Minibinder variants against prostaglandin E synthase 3

Target, prostaglandin E synthase 3: MQPASAKWYDRRDYVFIEFCVEDSKDVNVNFEKSKLTFSCLGGSDNFKHLNEIDLFHCIDPNDSKHKRTDRSILCCLRKGESGQSWPRLTKERAKDSQDSDDEKMPDLE

Starting binder: GEVIVREIEFRTDDNGARYAIVYFLLRYEGEDDYEGFGLIQPIDNIKSAKQLARLIVDNMGEDRIEALGMSKEDVLAVLYAFIDALRAVLQ

In silico complex, binder last:
Amino acid sequence: MQPASAKWYDRRDYVFIEFCVEDSKDVNVNFEKSKLTFSCLGGSDNFKHLNEIDLFHCIDPNDSKHKRTDRSILCCLRKGESGQSWPRLTKERAKDSQDSDDEKMPDLE
Amino acid sequence: GEVIVREIEFRTDDNGARYAIVYFLLRYEGEDDYEGFGLIQPIDNIKSAKQLARLIVDNMGEDRIEALGMSKEDVLAVLYAFIDALRAVLQ
Repeated sequence: MQPASAKWYDRRDYVFIEFCVEDSKDVNVNFEKSKLTFSCLGGSDNFKHLNEIDLFHCIDPNDSKHKRTDRSILCCLRKGESGQSWPRLTKERAKDSQDSDDEKMPDLE
Repeated sequence: GEVIVREIEFRTDDNGARYAIVYFLLRYEGEDDYEGFGLIQPIDNIKSAKQLARLIVDNMGEDRIEALGMSKEDVLAVLYAFIDALRAVLQ
């Protein structure tokens, strides 16, 4: 399975993540304090999508929700601290991991 | 408007699939403040900085670029310059 493409938006009280999968089926979204897990099937090809996102700041899972439409799945993550700016979507990886080749830029012409 | 690319993060998931997370600050036409925006972009077989920049621009969406009051070409130039600079630093 492959990650779905997504758009994310930092707002005052919420972070929005929109997974761009058309005609999705079997949508599952799990909200945790510091993690979002999204999965679904793509409607036209039944291709499996999985995104696991370790979040930069904490959210309130009990006040977070999602809505599926024919065009996308919009996730609304309630910020644990309103007014807190998210400079990134994901938390930083450990410094030792960042010095490895695991997350380096692909070779580009 | 204005597009600032703050960072492009490259990751590999547990299944070996590669993707990028692009972090923007956007100031839309008629607004004073910048808003955070980003893309999670699967990448496979991307071979050039130009190809990656085009992919990212395409996935920002034409409605968003129009709201920024910028041409597609202006946004592409910003992304290409950032990606090209990343390539030079990481060599």

All structures and effects on binding described here were computed rather than measured.

The first design changed F to V at position 10 and G to A at position 36. On the binder's first strand, F10 had rested against target K104, M105 and P106, while G36, on the third, had grazed target W8 through R11. The pair ranked about level with the start, which remained the current lead. Both new residues made only faint contact, and binder R87 lost target M105 and E109. New packing between binder I21 and target T90 may have compensated.

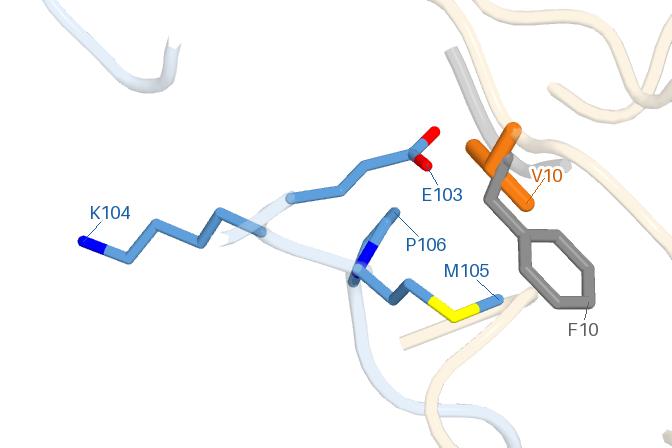
F to V at position 10, with the old side chain gray, the new one orange, and target E103, K104, M105 and P106 blue. Throughout, dashed lines are the polar contacts of just the one model drawn; the text goes by what most predictions agree on, which may be fewer bonds.

Next came R to L at position 11, where the first-strand arginine had leaned on target R93, close to the positive charges of both R93 and R88. Predicted affinity was essentially unchanged, and the arginine stayed. Leucine only brushed R93, so reduced repulsion may have been offset by lost packing.

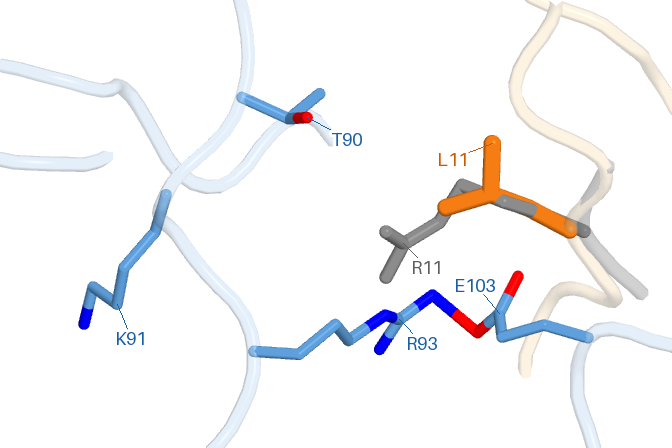
R to L at position 11, beside target T90, K91, R93 and E103.

R to Y at position 11 was then combined with P to L at position 42. The arginine had touched target R93, and the third-strand proline had lain against target P3, A4 and S5. This design came out far behind the current lead in the prediction. The binder could not be placed reliably, leaving no contacts to interpret. Losing the rigid proline may have mattered, but neither change was tested alone.

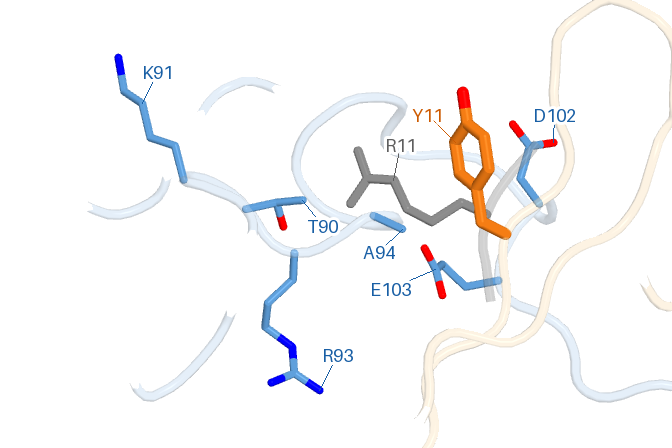
R to Y at position 11, with target T90, R93, D102 and E103.

Another design changed R to V at position 11, again replacing the side chain that met target R93. It ranked worse than the current lead. Valine found no consistent partner. It may have been too short to keep even leucine's marginal contact.

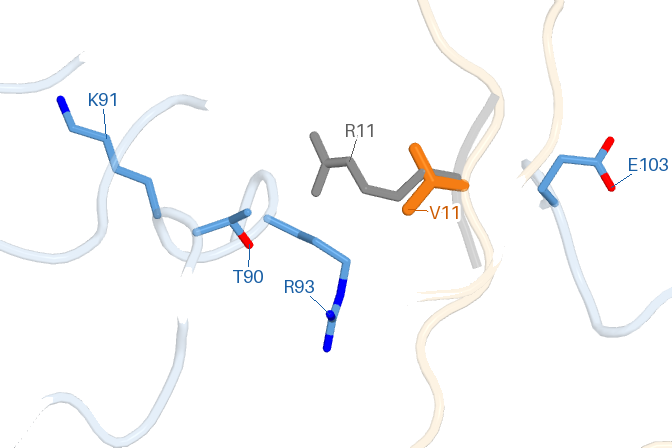
R to V at position 11, with target T90, K91, R93 and E103.

A to Y at position 17 was paired with F to T at position 37. On the second strand, A17 had touched target P3, and on the third, F37 had covered target K7 and Y9. The prediction put this design about even with the current lead, and neither change was kept. Tyrosine spread across target M1, Q2 and P3, while threonine traded the aromatic packing for a hydrogen bond to the backbone of target W8. A gain at one site may have balanced a loss at the other.

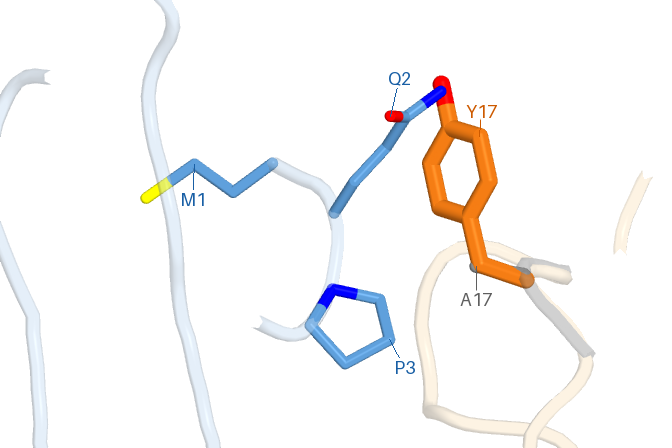
A to Y at position 17, with target M1, Q2 and P3.

In a binder loop, N to I at position 15 replaced a residue that had lightly touched target M1 and L50. Predicted affinity was lower than for the current lead. Isoleucine settled against target M1, and binder R11 gained a backbone hydrogen bond with target D102, so the contacts did not explain the decline.

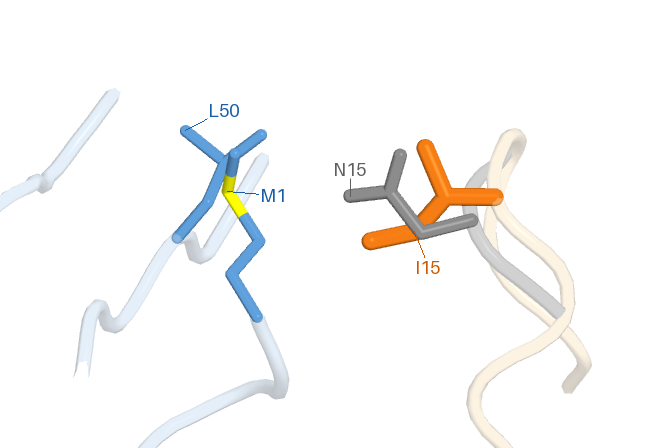
N to I at position 15, with target M1 and L50.

In the same loop, D to K at position 14 replaced an aspartate that had sat close to target E52. This design ranked better and became the current lead. Lysine only skimmed E52, so the likely benefit was relief from the repulsion between two negative side chains. Elsewhere, binder Q91 gained a hydrogen bond to the backbone of target P106.

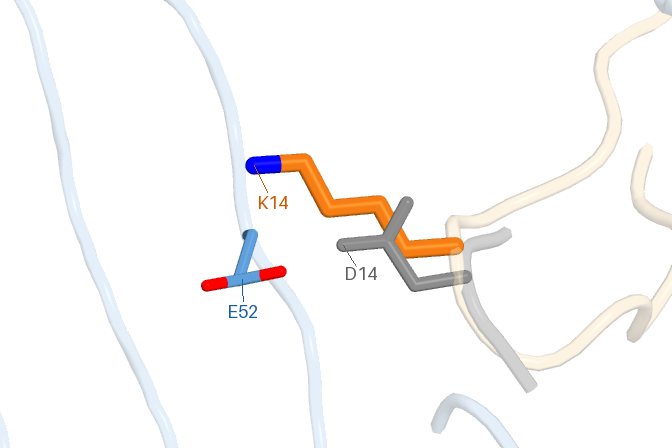
D to K at position 14, with target E52.

On the binder's first helix, M to D at position 60 replaced a methionine in marginal contact with target K7. Predicted affinity was far lower than for the current lead. Aspartate formed a salt bridge with K7, but the binder shifted on the target. Binder R18 and Y23 lost their hydrogen bonds to the backbone of target K104 and L89, respectively, and binder I43 came away from target P106. One new charge pair apparently could not pay for the disturbed fit.

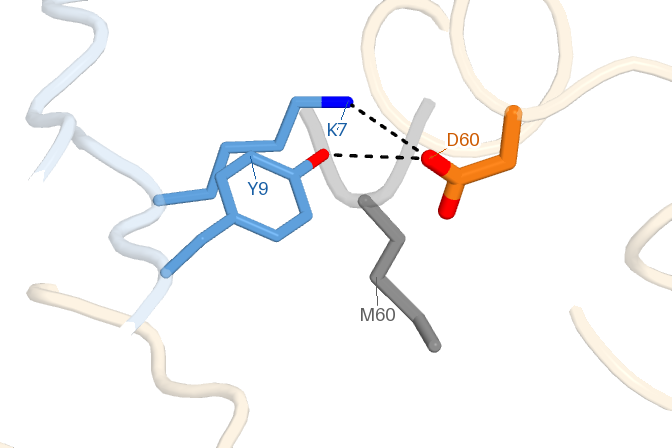
M to D at position 60, with target K7 and Y9 and the old binder superimposed on the new pose.

The following design changed F to A at position 10 and I to M at position 40. F10 had lain against target K104, M105 and P106. On the third strand, I40 had shared a backbone hydrogen bond with target A6 and nestled against A6 and L89. The pair ranked far worse than the current lead. Alanine held no lasting contact, while methionine kept the backbone bond but met target I53 instead. The binder moved, and its R6, E9 and R18 each lost a hydrogen bond. Disturbing two hydrophobic anchors at once was the likely cause, though their shares could not be separated.

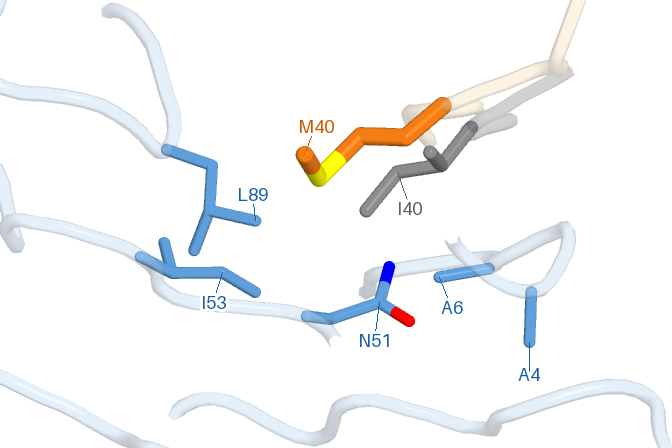
I to M at position 40, with target A6, I53 and L89.

R to N at position 11 came together with G to N at position 36. In the current lead, the arginine lay near target R88 and R93, hydrogen bonded to target T90 and the K91 backbone, and made a salt bridge with target E103. The glycine had only grazed target Y9, D10 and R11. The design came out ahead in the prediction, and both changes were carried forward. N11 made a backbone hydrogen bond with target D102, while N36 paired its backbone with target D10 and bonded to the backbone of target W86. Longer strand pairing and less crowding of positive charge could both have helped, but neither change was isolated.

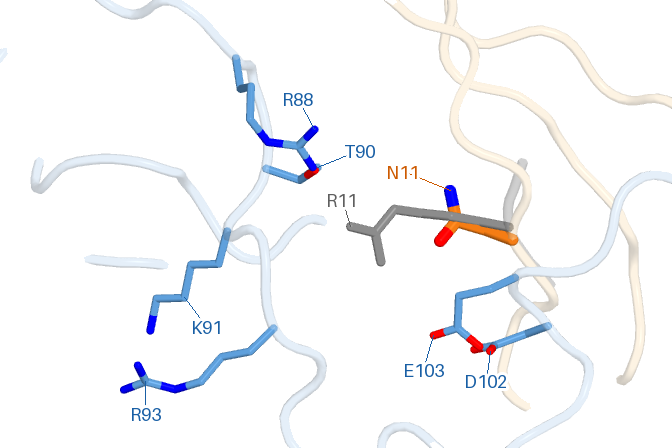
R to N at position 11, with target R88, T90, R93, D102 and E103.

N to I at position 36 then replaced the asparagine that bonded to target D10 and W86. Predicted affinity stayed about the same, and the current lead kept N36. Isoleucine gave up both hydrogen bonds and leaned on target W8. Hydrophobic contact with the tryptophan seemed to be worth roughly as much as the polar contacts it replaced.

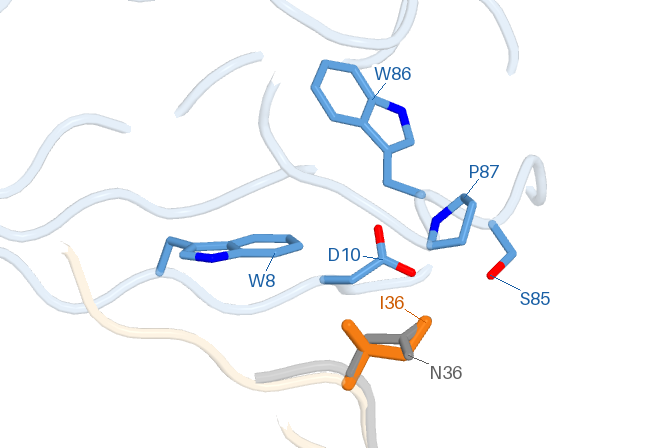
N to I at position 36, with target W8, D10, S85 and W86.

On the first strand, D to Y at position 13 replaced a residue in light contact with target P3 and L50. The design came out behind the current lead in the prediction. Tyrosine rested on P3 and hydrogen bonded to target N51, but the neighboring binder K14 lost the packing and salt bridge it had by then formed with target E52. That loss may have contributed, although the contacts alone did not settle the cause.

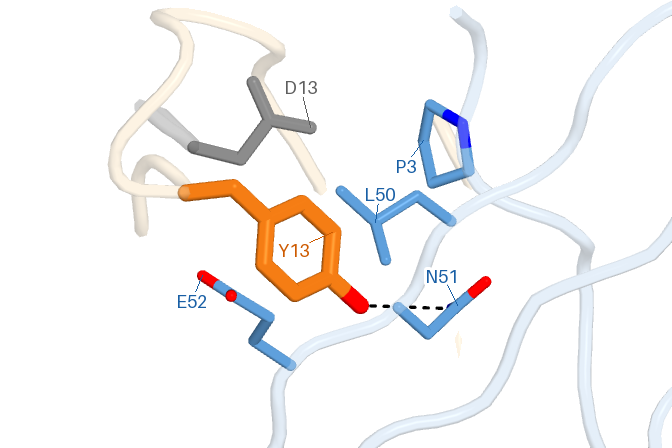
D to Y at position 13, with target P3, L50, N51 and E52.

L to I at position 39 altered a third-strand residue that lay against target K7. Predicted affinity was higher, and this design became the current lead. Isoleucine met the same lysine, while binder D44 gained a hydrogen bond to target Q2 and binder I40 lost its contact with target L89. The local contacts offered little explanation. Beta-branched residues suit strands, so isoleucine may have steadied the segment that paired with the target.

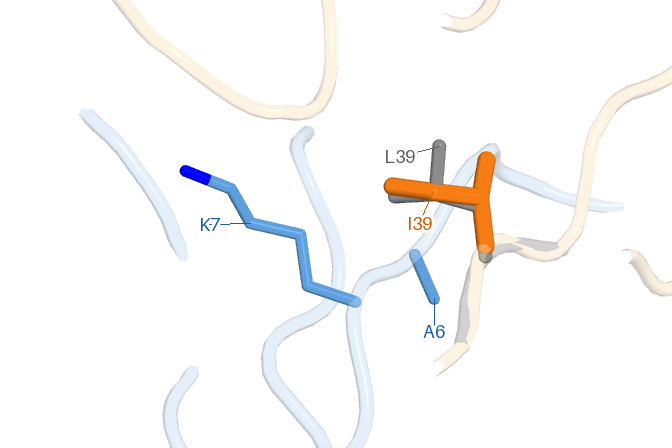
L to I at position 39, with target A6 and K7.

A further design changed D to M at position 13 and A to M at position 17. D13 had skimmed target P3 and L50, and A17 had only just reached target M1, Q2 and P3. It ranked about level with the current lead and was not kept. M13 settled on target P3 and L50, and M17 on target Q2. Binder K14 again lost its salt bridge with target E52, and binder Y23 lost a bond to the backbone of target T90. Here the added packing may have been enough to cancel the losses.

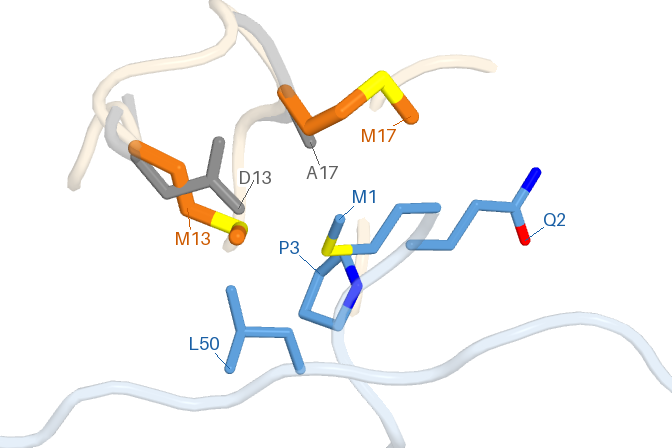
D to M at position 13 and A to M at position 17, with target M1, Q2, P3 and L50.

On the third helix, R to K at position 87 replaced an arginine that had lain against target M105 and L108 and hydrogen bonded to the backbone of target E109. The prediction showed no real difference, so the current lead kept R87. Lysine retained only the contact with M105, which suggested that the other two added little.

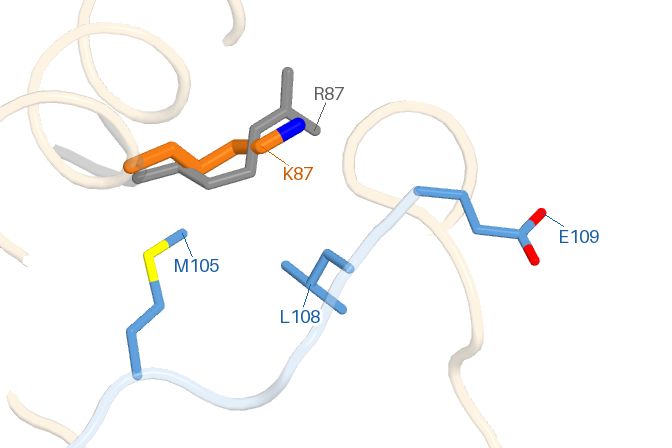
R to K at position 87, with target M105, L108 and E109.

K to Y at position 14 was combined with G to Y at position 38. K14 had lain along target E52 and formed a salt bridge with it, while G38, on the third strand, had shared a backbone hydrogen bond with target W8. Predicted affinity was far lower than for the current lead. No dependable placement of the binder emerged. A bulky ring in place of glycine may have obstructed the strand pairing, and tyrosine could not supply the lysine's charge, but the two effects were not separated.

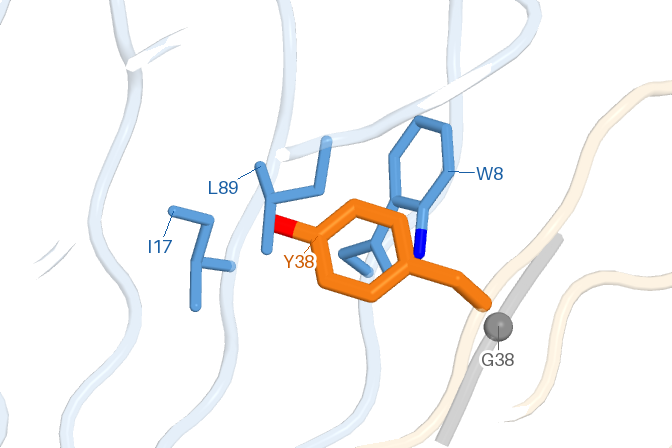
G to Y at position 38, with target W8, I17 and L89 and the variant superimposed on the earlier design's pose.

The best design overall carried D to K at position 14, R to N at position 11, G to N at position 36 and L to I at position 39. It ranked far better than the start, and its interface was predicted with confidence.

Best binder: GEVIVREIEFNTDKNGARYAIVYFLLRYEGEDDYENFGIIQPIDNIKSAKQLARLIVDNMGEDRIEALGMSKEDVLAVLYAFIDALRAVLQ

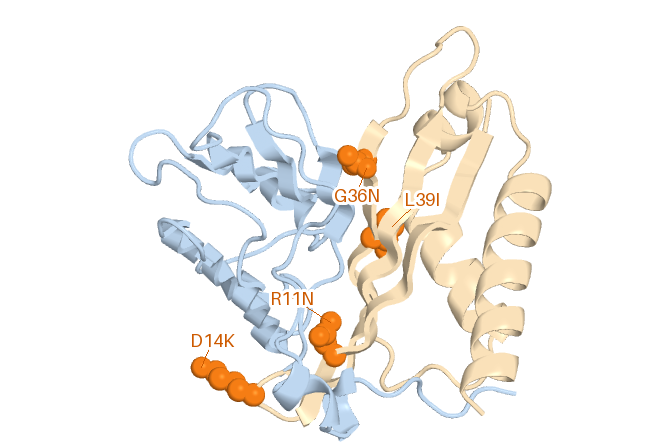
The whole final complex, with the target pale blue, the binder pale orange and the side chains that differ from the start as orange spheres.

The predictions favored a binder whose third strand paired with the target's, through backbone hydrogen bonds from binder N36, G38 and I40 to target D10, W8 and A6. Along this strand they favored asparagine or isoleucine at 36, glycine at 38, isoleucine at 39 and 40, and proline at 42, though 38, 40 and 42 were varied only alongside other changes. They also favored complementary charge, with lysine at 14 facing target E52. Acidic binder E7 and E9 met target R88, binder E35 met target R11, and the ring of binder Y23 lay on target W8, R88 and L89, but none of these four was varied. Binder F10, L86, R87 and L90 offered nonpolar surface to target M105, with lysine tolerated at 87, and a neutral asparagine served at 11 beside target R93.

The predictions disfavored an acid at 14, valine at 11, tyrosine at 13, isoleucine at 15 and, strongly, aspartate at 60. The largest predicted losses came when the binder shifted or could not be placed, so preserving the overall fit appeared to matter more than adding any one contact.